The target is a DUF4136 domain-containing protein from Cyanophyceae: MQIIDFLVSVNGNAQLWGGDGQFLGVVSSNIYDVNSILNQYGFYGGQYGVFSISNPYGLYGGQWGVYSPYNPYCTYPPVIVYGNNPVIIVTRNPYAQTNGLPIIDPDLLLGVYTQLTQSPTNVNLVQAHLQTLTQASKSNAEAINRAMQISASMFR

The starting binder is a nanobody, numbered sequentially along its chain: QVQLQESGGGLVQAGGSLRLSCAASGSSFSTYYMGWYRQAPGKLRELVAAISRNGITNYADSVKGRFTISRDNAKNTVYLQMNSLKAEDTAVYYCNAQSMLDLVFDEYWGQGTQVTVSS

Predicted complex (target, then binder):
């Protein structure tokens, strides 16, 4: 089973947990669920949600959040839990310790459930669209790493 | 290891109130995601209310506005205040605690307490 098929299959039934043990919501395409990471008005999905990976200024979101999946230096990234087991690590840190768990990009995670709000029954269309988003997310991570390398050299 | 003990269940008339308590033993109560679930005969166990370690609450639609979850970390206790009780609230109520740290997920359940709402 590929990771995208797995993420589709667990819609609404898996949880996201921060590396500090903070509950970060449910991985769900139900945008009206208060716990959904896609609820744009909630604590777990809003741009200003204190526990939202979509908050670019919080502890759990943005390039600099200590526990953010978008932070390429995060040593304790968020983890997806399904069936009472950690199953997937969500991070742009290529050096994260994984204990054999697979890594996914946070935009892949959000992209799966965003596409399910629009096309809930067509897995092939979801997978094709997500391949495009994954490529864009990879390019963003490379741009961030270049900017950090430039900033570090400026302080020599 | 965590042990959870519920109390406060019983028989109550429709429109009445009950307060459930769940006392936790062991360390680290303040770090747990705590919840109340219920199970009526012949039905699946369902979430009623949950409260994060930071006090962020979540409620099932069927109880929103009538039930309130709270926690007292000094007493290692989580509460469920149940107001305006209805016959469909009749169930066994279970306390739940969850943690996820260092790639280890732990979950604990209480023994349950019966709530019966009469007409």

All structures and changes in binding described here are computed predictions, and none has been confirmed by experiment.

What happens if we change Leu101 to Pro in the binder's CDR3? The variant ranks far worse than the start. Leu101 rests against the target's Asp20, and with proline the model finds no reliable pose. Proline restricts the backbone, so it may distort the loop as well as remove that contact.

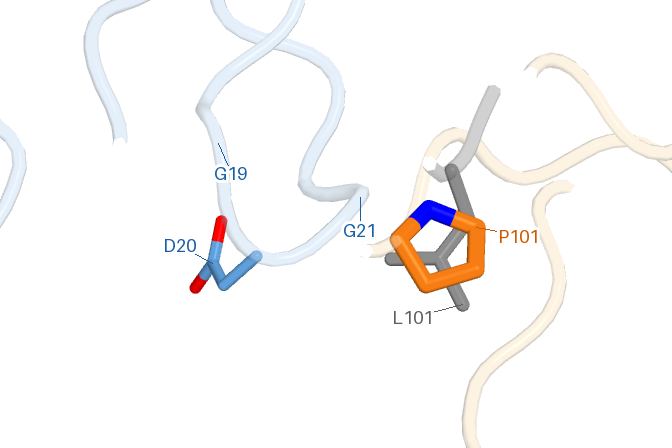
Leu101 to Pro near target Gly19, Asp20 and Gly21, with the old side chain gray, the new one orange and target residues blue. Each close-up shows one of several predicted models, with close polar atoms joined by dashes; the text follows the consensus of the predictions, so the two can differ.

How about Phe105 to Asp, further along CDR3? This is predicted to diminish binding greatly. The phenylalanine ring lies against target Trp17, Val81 and Asn84, whereas the aspartate variant cannot be placed with confidence. A small, charged group is probably a poor partner for this largely nonpolar patch.

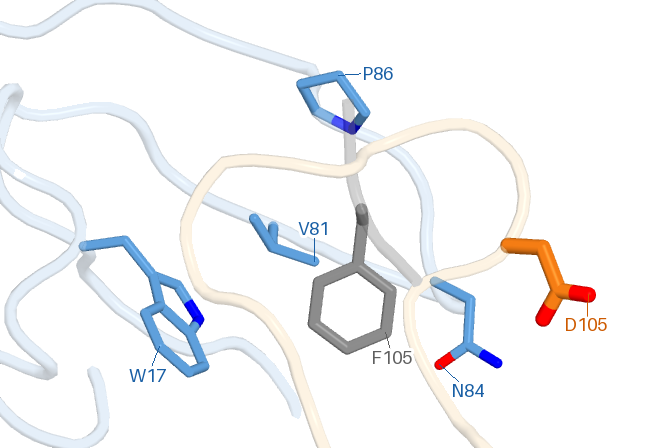
Phe105 to Asp, laid onto the earlier pose, with target Trp17, Val81, Asn84 and Pro86.

What would you expect from Tyr33 to Leu in CDR1? It ranks better and becomes the working design. Leucine touches target Trp17 and Phe23, just as tyrosine does, and the binder's Gln98 gains a hydrogen bond to target Gln15. The smaller side chain may let the surfaces settle together while preserving the hydrophobic contact.

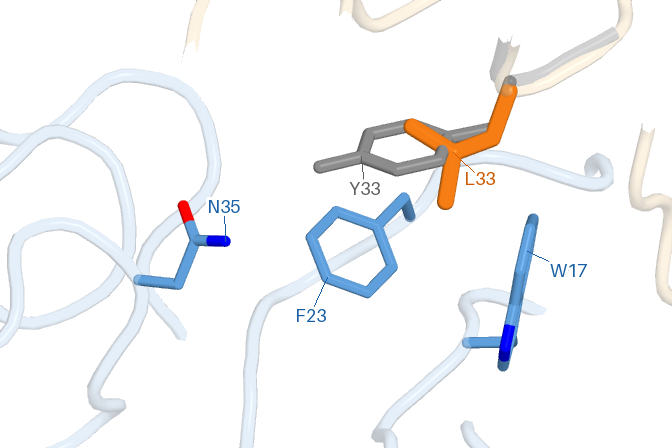
Tyr33 to Leu, with target Trp17, Phe23 and Asn35.

With Leu33 in place, what does Met100 to Gln do in CDR3? The variant is expected to be a much weaker binder. Methionine lies across Trp17, Val79, Val81 and Pro86 on the target's strands. With glutamine the binder adopts a different pose, where the new residue meets target Trp17 and Phe23 and hydrogen bonds to Gln22 and Tyr44. Those bonds apparently cannot make up for leaving the hydrophobic patch.

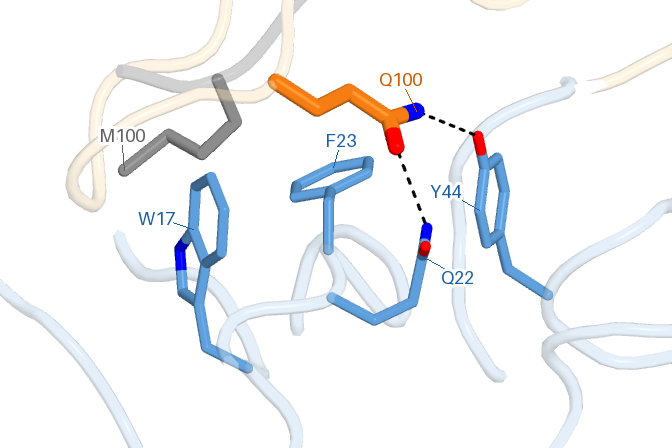
Met100 to Gln, with the old binder laid onto the new pose beside target Trp17, Gln22, Phe23 and Tyr44.

How does a swap between isomers, Leu33 to Ile, fare? It ranks far worse than the working design. Leucine's fit against target Trp17 and Phe23 gives way to an uncertain pose. Since both residues are hydrophobic and equal in size, shape is the likely cause: isoleucine branches closer to the backbone.

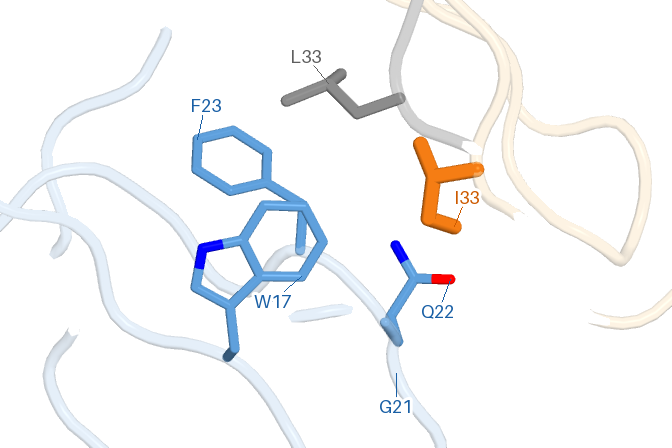
Leu33 to Ile, with target Trp17, Gly21, Gln22 and Phe23.

Turning to CDR2, what follows from Ser52 to Asn? This mutation is predicted to diminish binding. Serine only grazes target Tyr44, and asparagine brushes Gln22, Tyr44 and Phe51. Meanwhile, the binder's Asn54 loses its hydrogen bond to target Gln22, and its Ile56 loses contact with target Tyr44. The extra bulk seems to unsettle useful neighbors.

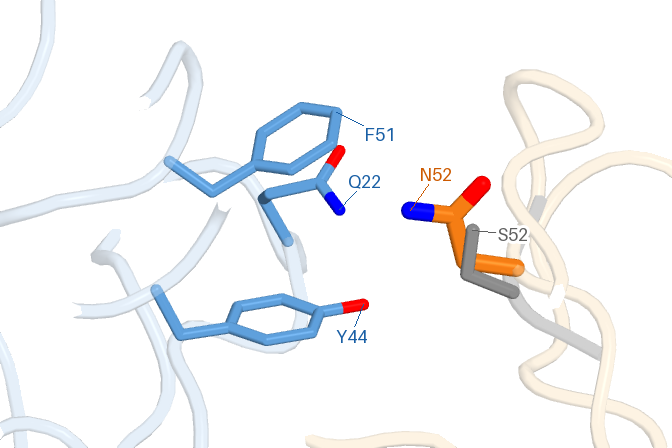
Ser52 to Asn, with target Gln22, Tyr44 and Phe51.

And Ile56 to Thr, in the same loop? The variant ranks far worse. Isoleucine nestles against an aromatic cluster in the target's loops, made of Phe43, Tyr44 and Phe51, while threonine yields no convincing complex. Both branch near the backbone, so the loss probably reflects threonine's smaller size and polar hydroxyl.

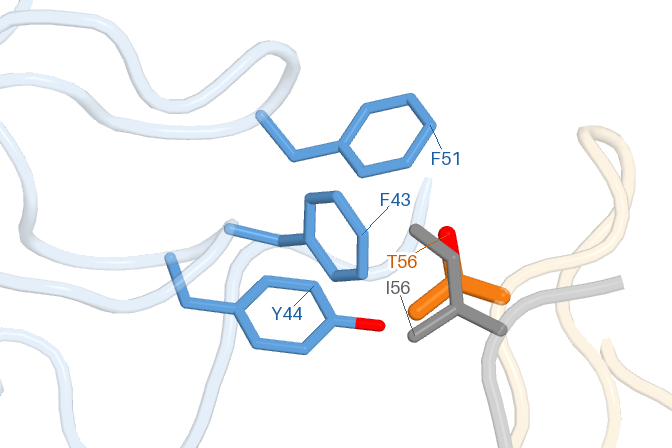
Ile56 to Thr, with target Phe43, Tyr44 and Phe51.

What is your guess for Asp102 to Ser in CDR3? It is expected to give a much weaker binder. Asp102 has no consistent contact with the target, yet without it the pose becomes unreliable. The contacts do not explain this result.

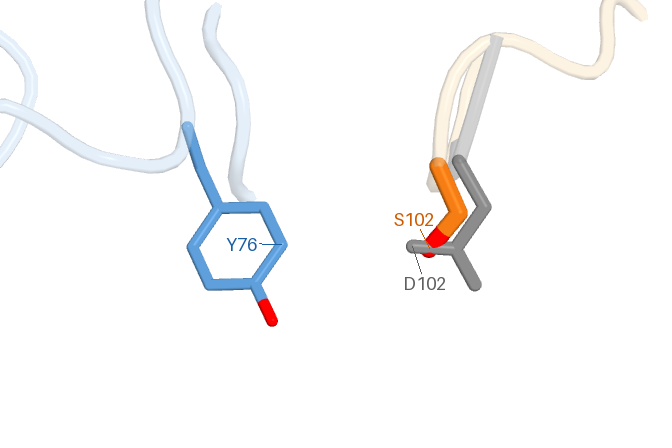
Asp102 to Ser, with target Tyr76.

Where does Glu107 to Trp, near the end of CDR3, rank? It ranks far worse than the working design. Glutamate forms a hydrogen bond with target Asn84, and the tryptophan variant has no dependable placement. A bulky ring cannot accept hydrogen bonds as a carboxylate does, which may account for the difference.

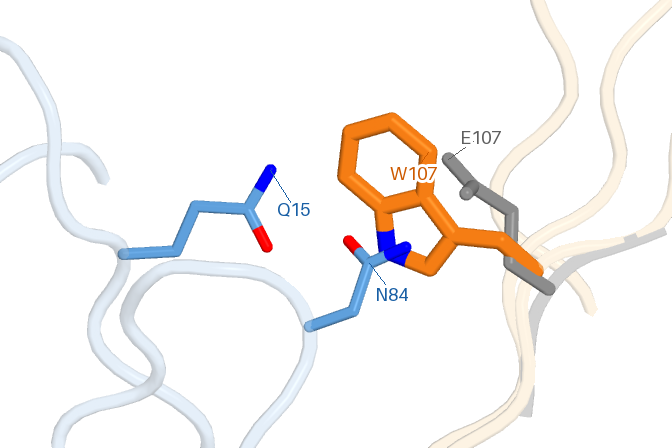
Glu107 to Trp, laid onto the earlier pose, with target Gln15 and Asn84.

What about Ser99 to Val, also in CDR3? Predicted binding is essentially unchanged, and the working design keeps serine. Serine skims target Trp17, while valine skims both Trp17 and Gly21. Presumably neither reaches far enough to contribute much.

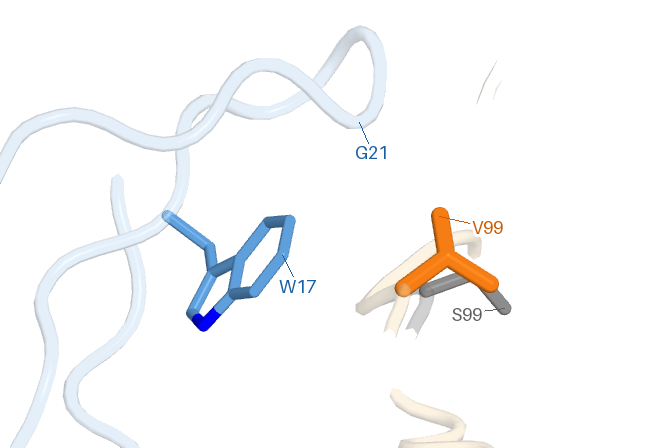
Ser99 to Val, with target Trp17 and Gly21.

What if we put a charge into CDR2 with Ser52 to Asp? This is predicted to diminish binding sharply. In place of serine's faint contact with target Tyr44, aspartate hydrogen bonds to Gln22 and presses against Gln22 and Phe51. These contacts alone do not explain the drop, though partly burying a charge may cost more than they return.

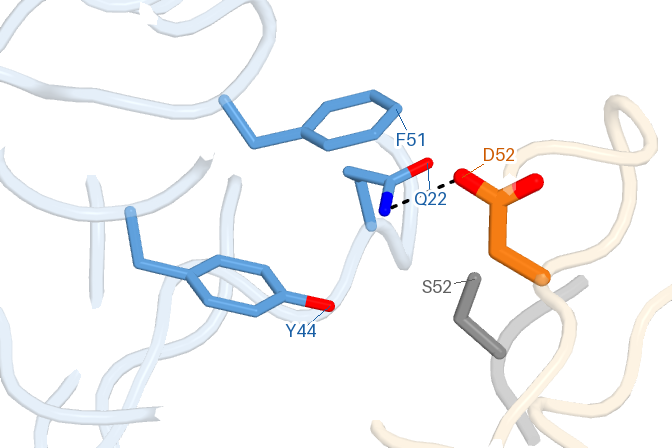
Ser52 to Asp, with target Gln22, Tyr44 and Phe51.

How does the binder respond to Asn54 to Gly nearby? The variant ranks far worse. Asparagine hydrogen bonds to target Gln22 and leans on Phe51, and with glycine the binding arrangement is uncertain. Glycine has no side chain to make those contacts and may also loosen the loop.

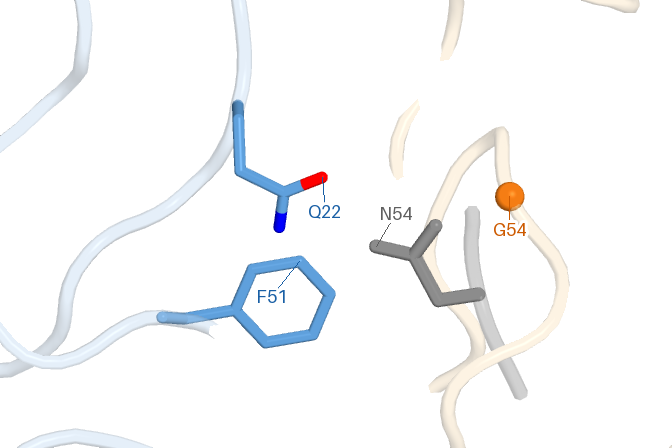
Asn54 to Gly, with target Gln22 and Phe51.

What comes of Asn58 to Trp, at the end of CDR2? It is predicted to boost binding, and Trp58 joins Leu33 in the working design. Asparagine rests on target Asn35. Tryptophan keeps that contact, covers Val34 and hydrogen bonds to Asp33. Its broad ring and hydrogen bond donor seem well matched to a target loop that mixes nonpolar and polar groups.

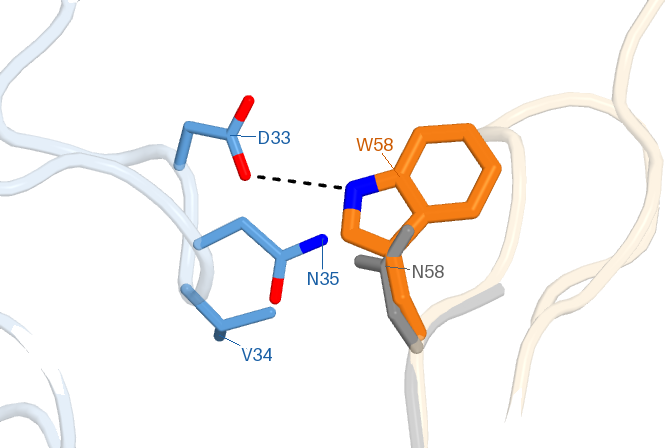
Asn58 to Trp, with target Asp33, Val34 and Asn35.

On this background, how does Met100 to Leu compare? It is expected to be a much weaker binder. Leucine retains target Trp17, Val79 and Val81 but misses Pro86, and the binder's Leu101 loses contact with target Asp20. Hydrophobicity alone appears insufficient here, and methionine's longer, flexible chain may be what spans the patch.

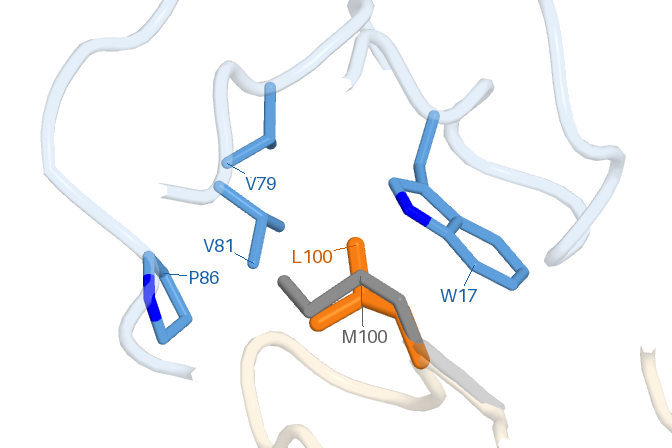
Met100 to Leu, with target Trp17, Val79, Val81 and Pro86.

What would Arg53 to Tyr do in CDR2? It ranks far worse. Arginine makes a salt bridge with target Asp20 and lies along Gln22, hydrogen bonding to it, whereas tyrosine gives no trustworthy pose. Losing the positive charge opposite that aspartate is a plausible cause.

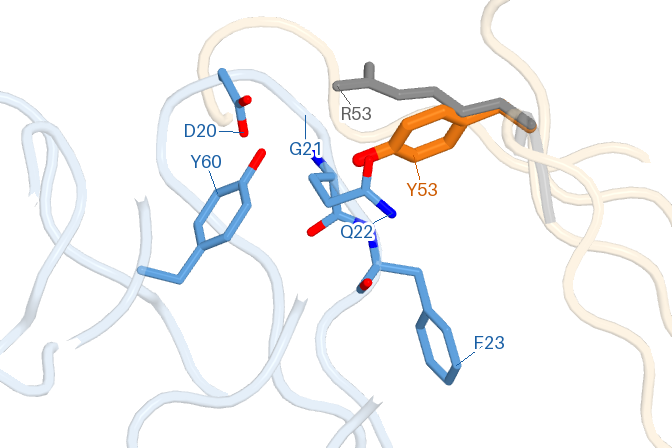
Arg53 to Tyr, laid onto the earlier pose, with target Asp20, Gly21, Gln22, Phe23 and Tyr60.

Back in CDR1, what do you make of Leu33 to Met? It is predicted to diminish binding greatly. Leucine sits against target Trp17 and Phe23, but the methionine variant cannot be positioned reliably. With tyrosine and isoleucine also ranking below leucine, this site seems to select for a particular shape.

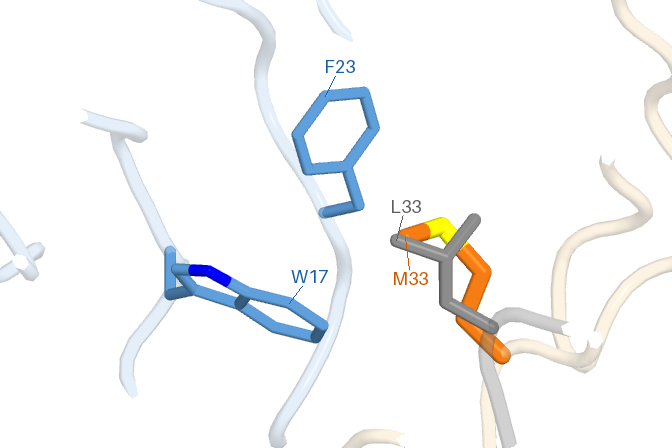
Leu33 to Met, with target Trp17 and Phe23.

How does Ser99 to Asp turn out in CDR3? The variant ranks far worse. Serine's light touch on target Trp17 is replaced by an ill-defined complex. Since the similarly sized valine is tolerated, the likely trouble is a charge beside the target's hydrophobic surface.

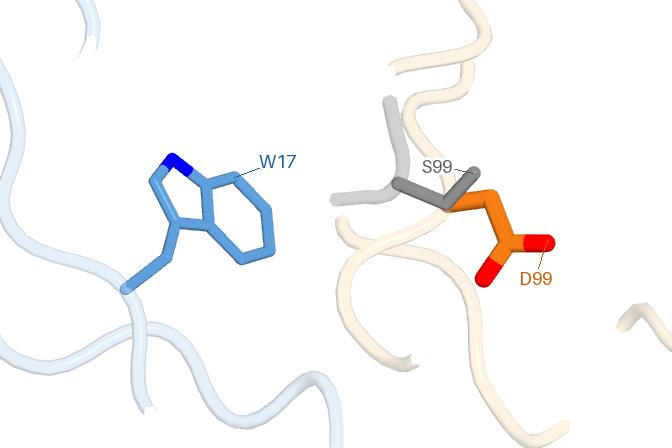
Ser99 to Asp, laid onto the earlier pose, with target Trp17.

And what does Ile56 to Ser do in CDR2? It is expected to give a much weaker binder. Isoleucine engages target Phe43, Tyr44 and Phe51, while serine leaves the pose in doubt. As with threonine, a small polar side chain probably offers these rings too little nonpolar surface.

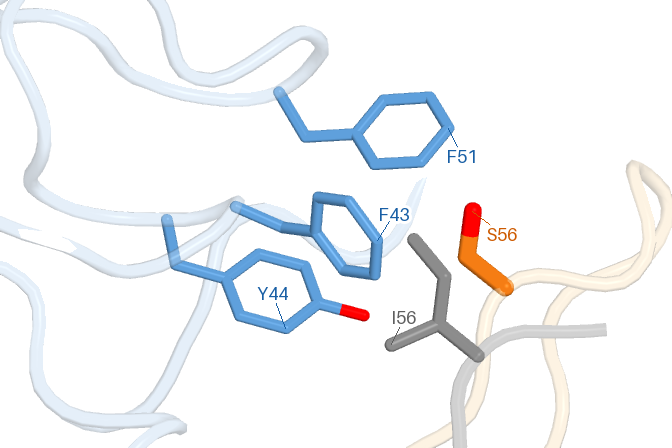
Ile56 to Ser, with target Phe43, Tyr44 and Phe51.

Which design comes out on top? It is the one carrying Tyr33 to Leu and Asn58 to Trp. It ranks far better than the start, and its interface is predicted with moderate confidence.

Its sequence is: QVQLQESGGGLVQAGGSLRLSCAASGSSFSTYLMGWYRQAPGKLRELVAAISRNGITWYADSVKGRFTISRDNAKNTVYLQMNSLKAEDTAVYYCNAQSMLDLVFDEYWGQGTQVTVSS

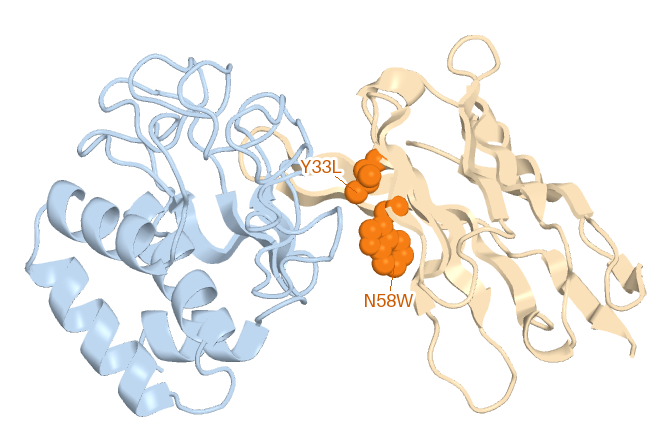
The whole final complex, with the target pale blue, the binder pale orange and the mutated side chains, Leu33 and Trp58, as orange spheres.

So what does this target want from a binder? The predictions favor well-shaped hydrophobic side chains around its Trp17. The binder's Leu33 covers the side toward target Phe23, its Met100 reaches across to target Val79, Val81 and Pro86, and its Phe105 adds a ring against target Val81 and Asn84. In CDR2, they favor nonpolar Ile56 against the target's aromatic cluster and broad Trp58 against the target loop from Asp33 to Asn35.

Polar partners complete the modelled interface: positively charged Arg53 for target Asp20, Asn54 for target Gln22, and Glu107 for target Asn84. The binder's Gln98 and Leu103 also make contact, though no variant tests them.

The predictions argue against aspartate at binder positions 52, 99 and 105, extra bulk at 52, polar replacements at 56 and 100, proline at 101 and serine in place of Asp102. Even conservative swaps for Leu33 and Met100 are disfavored, so shape appears to matter at those sites along with hydrophobicity.